The target was phenylacetate-CoA oxygenase subunit PaaJ, a bacterial protein.

Target sequence: MTPEEKIWQLLEEVSDPEIPVLSILDLGVLRQVQVREDGKVQVTITPTYSGCPAMNTIATDVKLKLLSEGYKDVAVDLQLSPAWTTDWLTLEGKRKLEAYGIAPPVEPDGDIHALFGRDPVVRCPLCQSKSTRLVSQFGSTSCKAHYQCQDCLEPFDYFKCLK

Starting nanobody sequence: DVQLVESGGGLVQPGGSLRLSCAASGFIFYIYTMGWFRQAPGKEREFIGAIQSGGSNTYYAVSEKGRFTISRDNSKNTLYLQMNSLRPEDTAVYYCAAELNHTGDPSDASNYQYWGQGTLVTVSS

Folding the sequences together gives this model.
């Protein structure tokens, strides 16, 4: 196990403050770990959008976690290019979202009906029904939309932060 | 010790299909971006494509024109390359590679820390 791999594993304990079930690895926010010859640790993160208020919290939590593990010189850098995309969410991250009751982002389907549907078909995370309706483009946070399942009638959030 | 072992190479006729596998051990597979490269005799190593650690994001060289599909199974520590509509110019040794950090150009071979020994694919009638 390299020093960088060890730090990647330690940082699994750093969560998104808005969706605490997701680690920064699940979310694809953690981009790079480098341990320099002088022992300095450099961590690169990309926020889910420019001006994200959780960005400073994540950077602080990364630094505090590594300091608590005995690393003495830790820098956290922001990389804004390329911009974060929902494609960086891991399959595990999408599974955690669904188990938490948040519909994970869906890829635009390449089927012949893509020209007819401008909004994605969102599956209910509770009952798996595809019969769901958009209630509001603004859910509990700016990255979520509010939906209702037409079969089980339960409301849920859909994770939408697309570029 | 880190090992990347490609398999599934062989002789195939033009227009045929072949699925390559890359079995990984000795590192934490699910945190790595995995890439496929190839090298024909007398040519420089060529990027084919890569798949991000999460398994949901793929990058392909423009020249592939949708003939190749990269996938991974993190539960089996295995990377795959599905090759369809094979042509004689696809004849090469195919390599898998692993890159821990995600900030570099995935097509740049110098960003990859670990490399397999390669598997030969020959496309000939």
């Amino acid at each position: 196990m390299t020093p960088e791999e060890k730090i990647w594993q330690l940082l699994e304990e750093v969560s998104d403050p808005e969706i605490p079930v997701l680690s920064i690895l699940d979310l694809g926010v953690l981009r790079q770990v480098q341990v320099r010859e002088d022992g300095k640790v450099q961590v690169t993160i990309t926020p889910t959008y420019s001006g994200c208020p959780a960005m400073n919290t994540i950077a602080t939590d990364v630094k505090l976690k590594l300091l608590s593990e005995g690393y003495k010189d830790v820098a956290v850098d922001l990389q804004l290019s390329p911009a974060w995309t929902t494609d960086w969410l891991t399959l595990e991250g999408k599974r955690k979202l669904e188990a938490y009751g948040i519909a994970p982002p869906v890829e635009p389907d390449g089927d012949i009906h893509a020209l007819f549907g401008r909004d994605p078909v969102v599956r209910c995370p509770l009952c798996q029904s595809k019969s769901t309706r958009l209630v509001s483009q603004f859910g509990s946070t700016s990255c979520k939309a509010h939906y209702q399942c037409q079969d089980c009638l339960e409301p849920f959030d859909y994770f939408k932060c697309l570029k | 010790d880190v090992q990347l072992v490609e398999s599934g190479g062989g002789l195939v006729q033009p227009g045929g299909s072949l699925r390559l596998s890359c079995a990984a051990s000795g590192f934490i597979f699910y945190i790595y971006t995995m890439g496929w490269f190839r090298q024909a005799p007398g040519k420089e190593r060529e990027f084919i494509g890569a798949i991000q650690s999460g398994g949901s994001n793929t990058y392909y060289a423009v020249s592939e024109k949708g003939r190749f599909t990269i996938s991974r199974d993190n539960s089996k520590n295995t990377l795959y390359l599905q090759m369809n509509s094979l042509r004689p110019e696809d004849t090469a040794v195919y390599y898998c590679a692993a890159e821990l950090n995600h900030t570099g150009d995935p097509s740049d071979a110098s960003n990859y820390q670990y490399w397999g020994q390669g598997t030969l694919v020959t496309v000939s009638s």

All complexes described here were modelled, and all binding outcomes are predictions rather than measurements.

The first mutant made four changes to the nanobody, G54Y, S56T, N101D and T103Q, and ranked far below the starting design, which remained the reference. In the binder's CDR2 loop, Gly54 and Ser56 had hydrogen-bonded to the target's backbone, while Asn101 and Thr103 in CDR3 had rested against target Gln32. The mutant could not be placed reliably on the target, so no single change could be blamed.

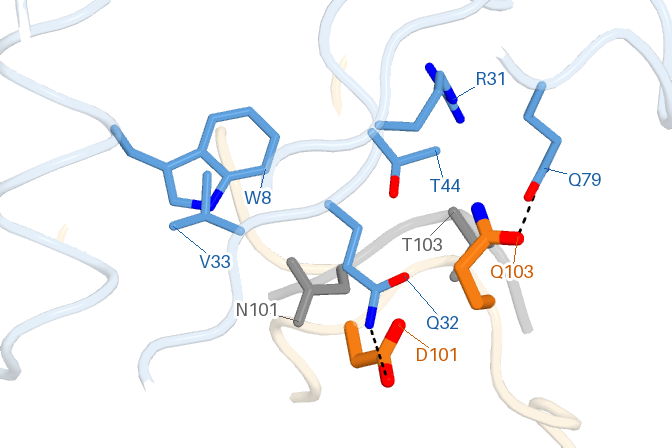
T103Q and N101D near target Arg31, Gln32 and Val33, with old side chains in gray, new ones in orange and target residues in blue. In every panel, a dashed line is a polar contact in that particular model; the text counts only contacts that most of the models share.

With I28L alone, in CDR1, predicted affinity rose. Leucine kept the isoleucine's contacts with Glu5 and Gln9 on the target's first helix and also reached target Met1, although binder Ser56 lost its hydrogen bond to the backbone of target Asp87. Moving the side chain's branch point outward may have improved the fit against the helix. This mutant became the reference.

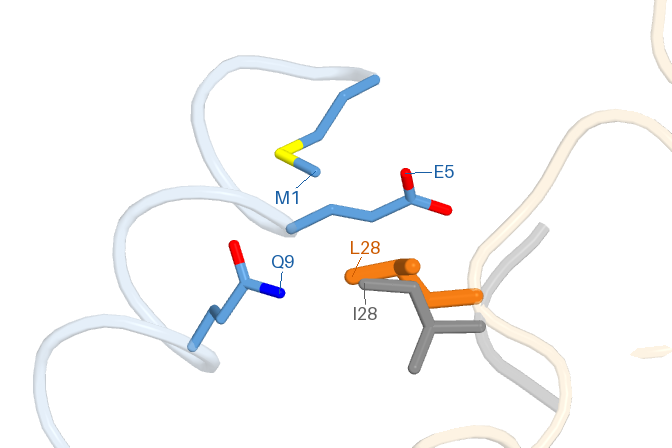
I28L beside target Met1, Glu5 and Gln9.

Combining L28K, Q52N, H102R and T103N made predicted affinity fall sharply. Binder Gln52 had only grazed the target, but Leu28 had lain along its first helix, and His102 had touched target Trp8 while pairing backbone to backbone with target Arg31. No dependable binding arrangement emerged to show what the replacements did.

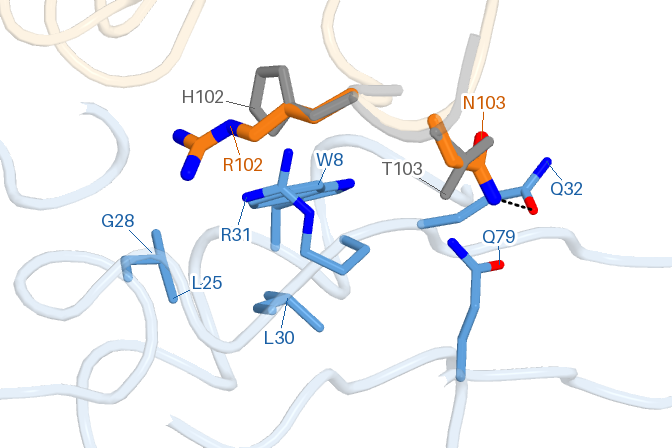
H102R and T103N near target Trp8, Arg31, Gln32 and Gln79.

The pair F27L and T103N ranked higher than the reference. Binder residue 27 only brushed target Glu5, before and after. At 103, threonine had leaned on target Arg31 and Gln32, whereas asparagine hydrogen-bonded to Arg31 and Gln79 and touched Pro82. An amide can both donate and accept hydrogen bonds, which plausibly suited this polar patch, though T103N was not tested alone. Elsewhere, binder Leu100 lost contact with target Glu4, and binder Asn101 lost its bond to the backbone of target Val33. Both changes were carried forward.

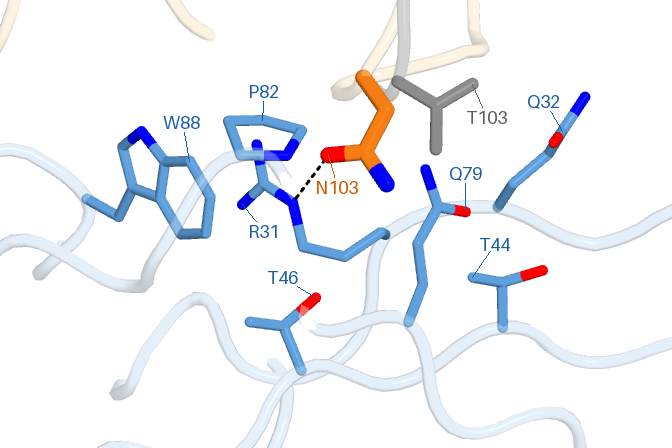
T103N among target Arg31, Gln32, Gln79 and Pro82.

Y30W together with H102Y brought a large decrease in predicted affinity. The binder's new Trp30 lay against target Glu12 and Leu25 but lacked the tyrosine's hydrogen bond to Glu12. Binder Tyr102 still touched target Trp8 and Arg31, yet its backbone bonds to Arg31 were gone, and neighbouring Asn103 let go of target Gln79 and Pro82. The larger rings apparently did not make up for the lost polar contacts.

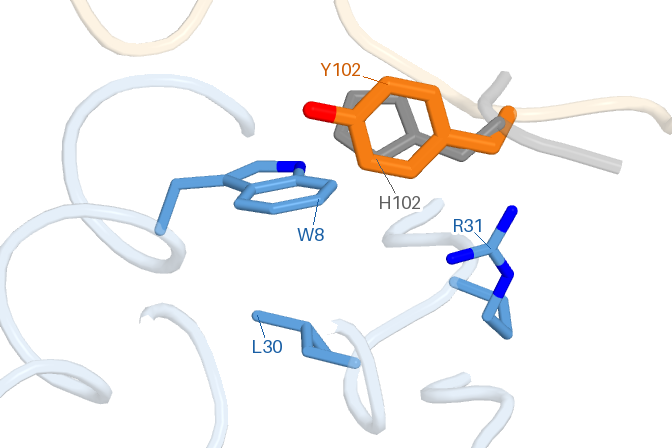
H102Y next to target Trp8, Leu30 and Arg31.

A mutant carrying L28W and G54K ranked far lower. Binder Leu28 had nestled against target Glu5, and binder Gly54 had shared a backbone hydrogen bond with target Leu91. Both changes added bulk where the proteins came close, so crowding is a possible cause, but the modelled complex was too uncertain to confirm it.

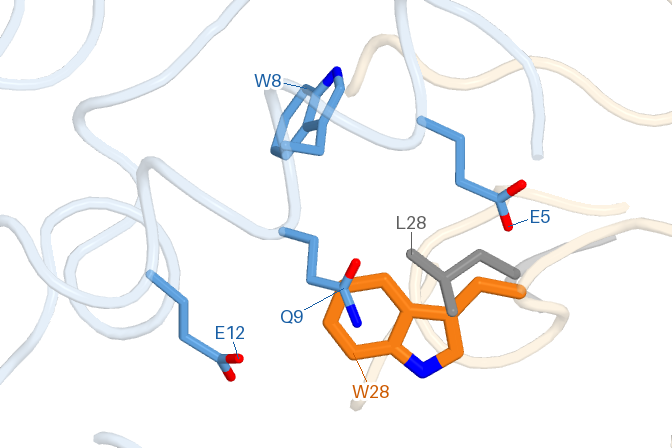
L28W near target Glu5, Trp8, Gln9 and Glu12.

When G54D was tried by itself, predicted affinity fell. The aspartate touched target Thr90 and Leu91 and hydrogen-bonded to the backbone of Leu91 and Glu92, but the glycine's backbone-to-backbone bond disappeared. Over in CDR3, binder Asn103 lost its bonds to target Arg31 and Gln79. Making room for a side chain at 54 seems to have disturbed the wider interface by more than the new contacts repaid.

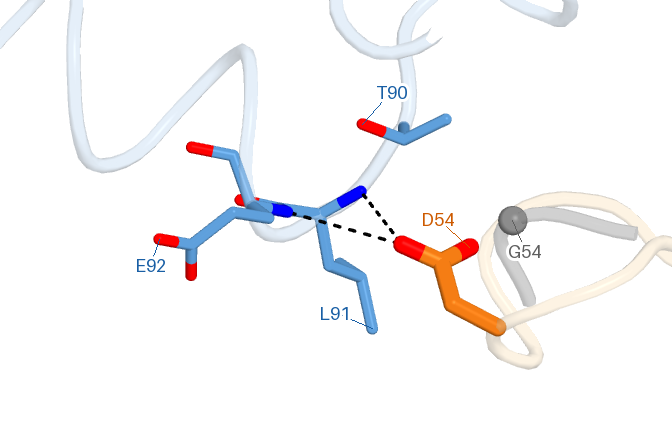
G54D beside target Thr90, Leu91 and Glu92.

Next came L28I, H102Y, N103T and D105Y, and predicted affinity decreased steeply. Binder Ile28 still lay along the target's first helix, and residue 105 made no stable contact in either form. Binder Tyr102 kept the backbone pairing with target Arg31 but touched target Trp88 in place of Trp8. Threonine at 103 only skimmed Arg31, giving up the asparagine's hydrogen bonds. That made 102 and 103 the likeliest sources of the decline.

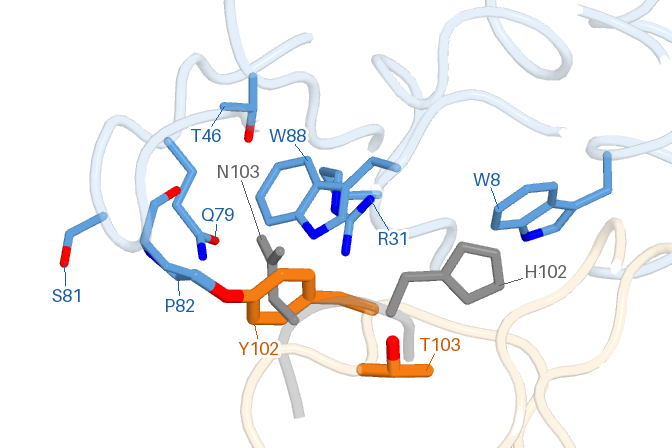
H102Y and N103T with target Trp8, Arg31, Gln79 and Trp88.

The set Y30H, S56Y, L100Y and Y114Q ranked far beneath the reference. Binder His30 preserved a hydrogen bond to target Glu12, and residue 114 had hardly been involved. Tyrosine at 56 reached target Lys94 but forfeited the serine's bond to the backbone of target Leu89, while tyrosine at 100 left target Trp8 for Glu4. Binder Asn103 also came away from target Arg31. The new contacts were probably poor substitutes for the old.

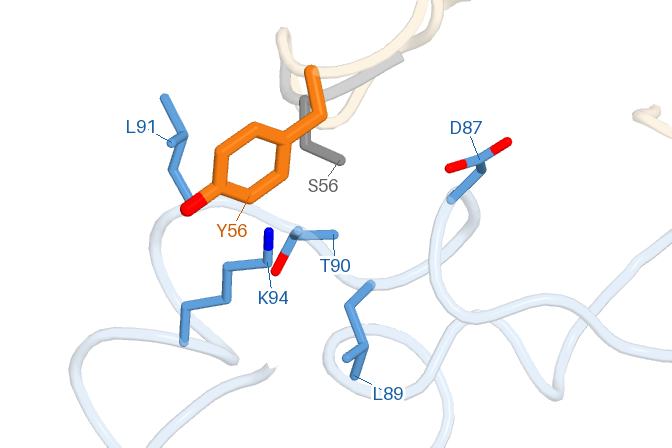
S56Y near target Asp87, Leu89, Leu91 and Lys94.

Pairing L28Y with L100I sent predicted affinity far down. The binder's Leu28 and Leu100 had rested on target Glu5 and Trp8, respectively, so both changes affected its hold on the same helix. Without a trustworthy model of the mutant complex, the contacts offered no further explanation.

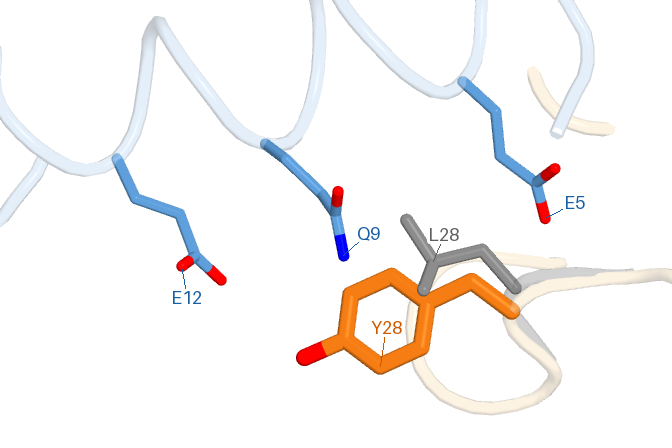
L28Y alongside target Glu5, Gln9 and Glu12.

L27R and Q52N together also ranked much lower. Binder Leu27 had made only glancing contact with target Glu5, as had binder Gln52 with target Arg31, Asp87 and Trp88. The mutant found no convincing position on the target, and such faint contacts did not account for so large a loss.

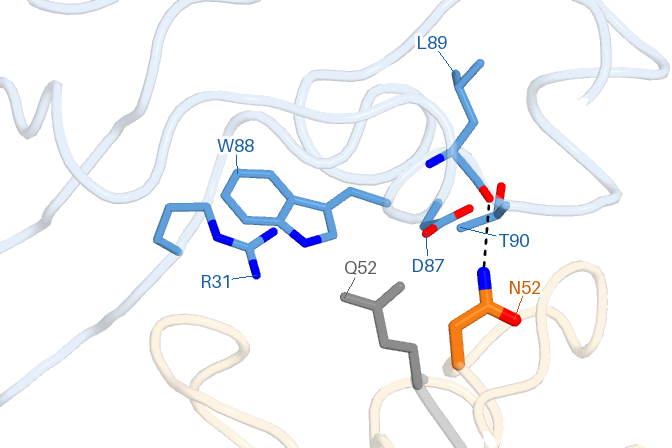
Q52N near target Arg31, Asp87 and Trp88.

With I31W, Y32N, H102W and N103Y, predicted affinity fell heavily. In the reference, binder Ile31 had touched target Glu5 and Trp8, binder Tyr32 had hydrogen-bonded to Glu5, and binder His102 and Asn103 had both held target Arg31. The mutant's placement was unreliable, perhaps because the CDR1 and CDR3 footholds were reshaped at once, mostly with larger rings.

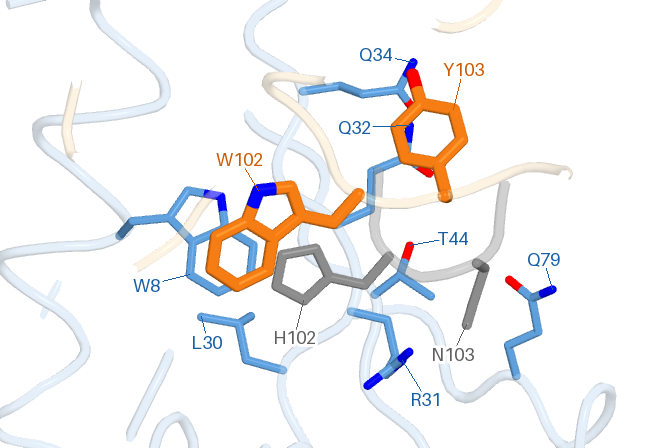
N103Y and H102W, with the mutant laid onto the reference's pose, near target Trp8, Arg31, Gln32 and Gln79.

The combination of I31L, S53Y, H102R and G104A increased predicted affinity. Binder Ser53 had made no lasting contact, but tyrosine there hydrogen-bonded to target Arg31 and the backbone of target Trp88, and rested on Thr90. Binder Leu31 and Arg102 kept their predecessors' contacts, Ala104 stayed off the interface, and Asn103 lost touch with target Pro82. The tyrosine's longer reach is the most plausible source of the gain, although no mutant isolated it. Like T103N, H102R had earlier appeared in a much lower-ranked mutant, a reminder that a group's result need not apply to each member. All four changes entered the reference.

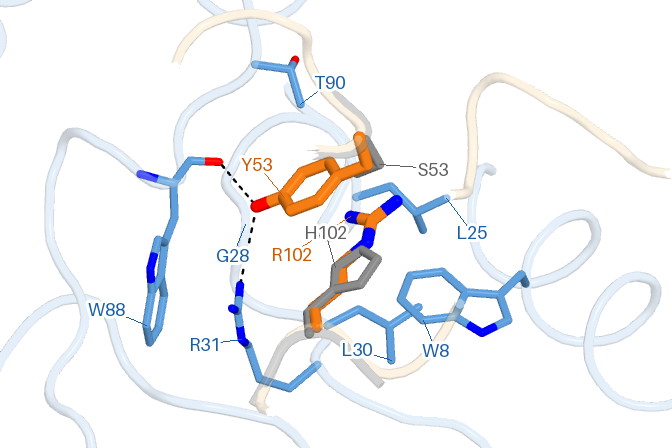
H102R and S53Y among target Trp8, Arg31, Trp88 and Thr90.

A mutant with Y30R, L31Y, Y53N and S56G ranked lower. In CDR1, Arg30 formed a salt bridge with target Glu12, and Tyr31 spread across target Trp8, Gln9, Glu12 and Leu25. In CDR2, however, the shorter Asn53 and Gly56 lost the hydrogen bonds of the residues they replaced. Binder Arg102 also left target Trp8, and binder Asn103 no longer bonded to target Arg31. These losses apparently outweighed the added CDR1 contacts.

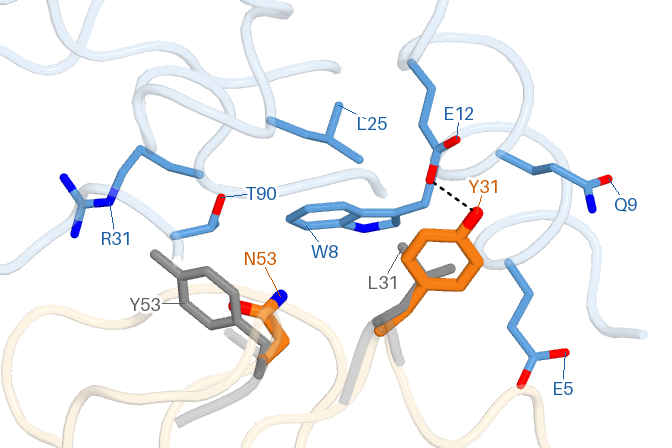
L31Y and Y53N near target Trp8, Glu12, Leu25, Arg31 and Thr90.

On its own, L27R decreased predicted affinity. Where leucine had scarcely met the target, arginine lay against target Gln9 and formed a salt bridge with Glu12. But the whole binder shifted: its Leu28 lost a backbone hydrogen bond to target Glu5, and its Leu31 came off target Glu5 and Trp8. The new charge pair may have drawn the nanobody out of a better overall fit.

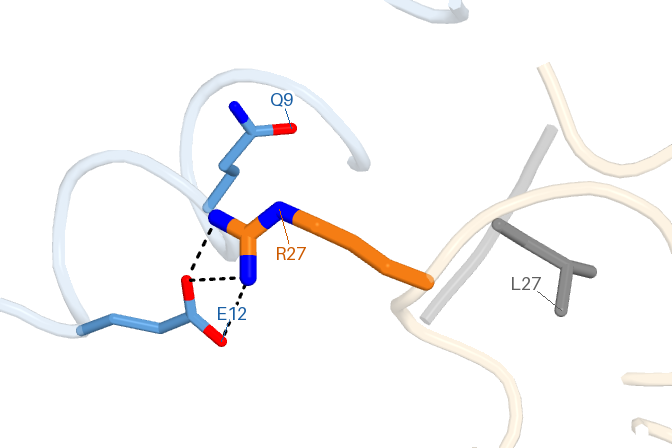
L27R with target Gln9 and Glu12, the old binder laid onto the new pose.

The single change G54L ranked below the reference. Leucine touched target Thr90 but gave up the backbone bond to Leu91. Its CDR2 neighbours suffered too, as Tyr53 lost its bond to target Arg31, Ser56 its bond to target Leu89, and Asn57 its contact with target Asp87. Since a charged and a hydrophobic side chain had each removed the same backbone bond, glycine's small size or flexibility was probably what mattered.

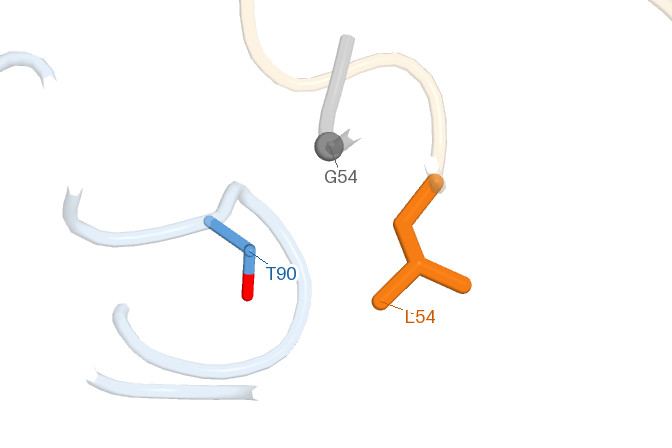
G54L beside target Thr90.

L27F, Y30L, G55A and N57R produced a steep fall in predicted affinity. Binder residues 27 and 55 stayed at the fringe of the interface, and Arg57 gained a salt bridge with target Asp87. Leucine at 30, lacking the tyrosine's length and hydroxyl, lost target Glu12 altogether, and binder Ser56 slipped off target Leu91. The missing Glu12 contact was a reasonable suspect, though the other changes could have contributed.

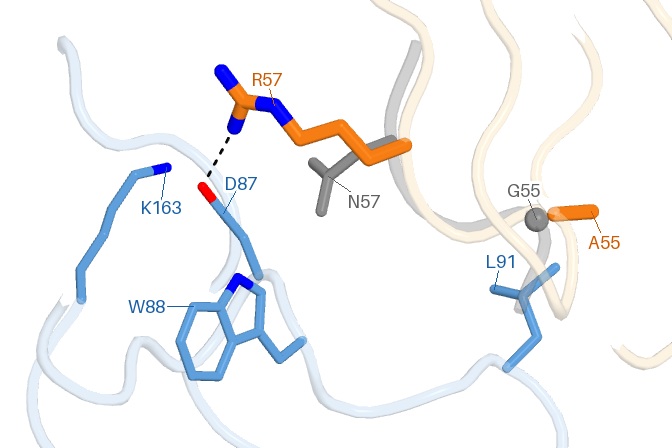
N57R and G55A near target Asp87, Trp88 and Leu91.

With L28I, Y30I, L100I and R102T, the design ranked far lower. The isoleucines at 28 and 100 touched more of the target's N-terminal end, but the one at 30 lost target Glu12. Binder Thr102 hydrogen-bonded to target Arg31 yet no longer reached Trp8. Binder Tyr53 traded its bonds to target Arg31 and Trp88 for contacts with Trp8 and Leu25, and binder Asn103 lost its bond to Arg31. Extra packing seemingly could not offset these losses.

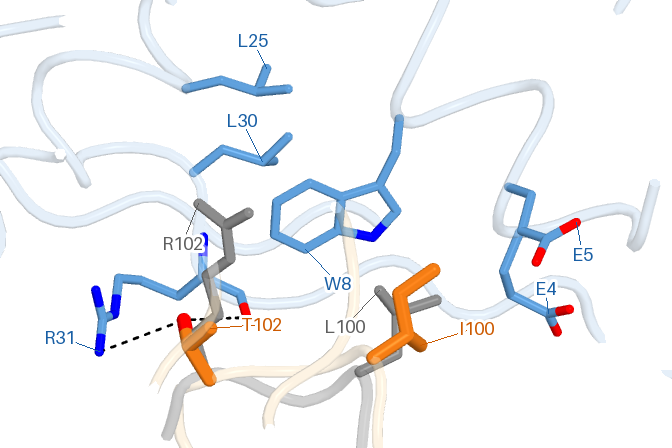
R102T and L100I near target Glu4, Glu5, Trp8 and Arg31.

The best design overall was therefore the mutant that added I31L, S53Y, H102R and G104A to the earlier I28L, F27L and T103N. Its predicted affinity was far above that of the starting nanobody, and its interface was modelled with confidence.

Final nanobody sequence: DVQLVESGGGLVQPGGSLRLSCAASGLLFYLYTMGWFRQAPGKEREFIGAIQYGGSNTYYAVSEKGRFTISRDNSKNTLYLQMNSLRPEDTAVYYCAAELNRNADPSDASNYQYWGQGTLVTVSS

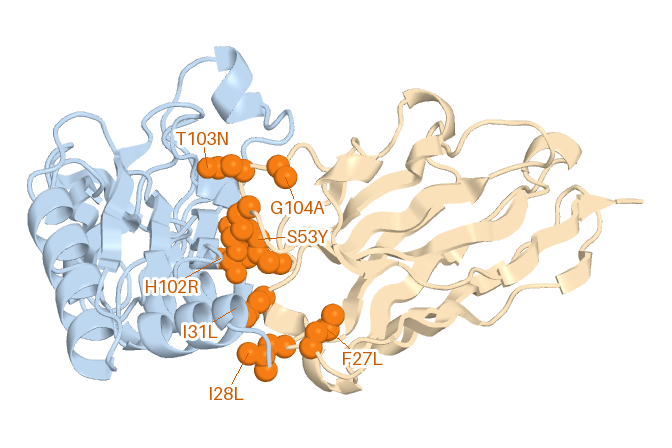
The whole final complex, with the target in pale blue, the binder in pale orange and side chains that differ from the start as orange spheres.

Taken together, the predictions favored a binder that held three parts of PaaJ at once. Along the target's first helix, they favored medium-sized hydrophobic side chains, with binder Leu28, Leu31 and Leu100 covering target Glu5, Trp8 and Gln9, flanked by binder Tyr30 and Tyr32 hydrogen-bonding to target Glu12 and Glu5. Around target Arg31, the higher-ranked designs had histidine or arginine at binder position 102, pairing through the backbone while touching target Trp8, and an asparagine amide at 103. Against the target stretch from Asp87 to Leu91, the preferred CDR2 had a long, hydrogen-bonding tyrosine at 53, glycine at 54 and a small polar serine at 56.

The clearest things to avoid, each tested alone, were aspartate or leucine in place of binder Gly54 and arginine at 27. Replacing binder Tyr30, putting a large ring or lysine at 28, or putting tyrosine, tryptophan or threonine at 102 also ranked lower every time, though always alongside other changes. Above all, the predictions favored preserving the existing fit and its hydrogen bonds: mutants that gained a salt bridge while losing established contacts consistently ranked lower.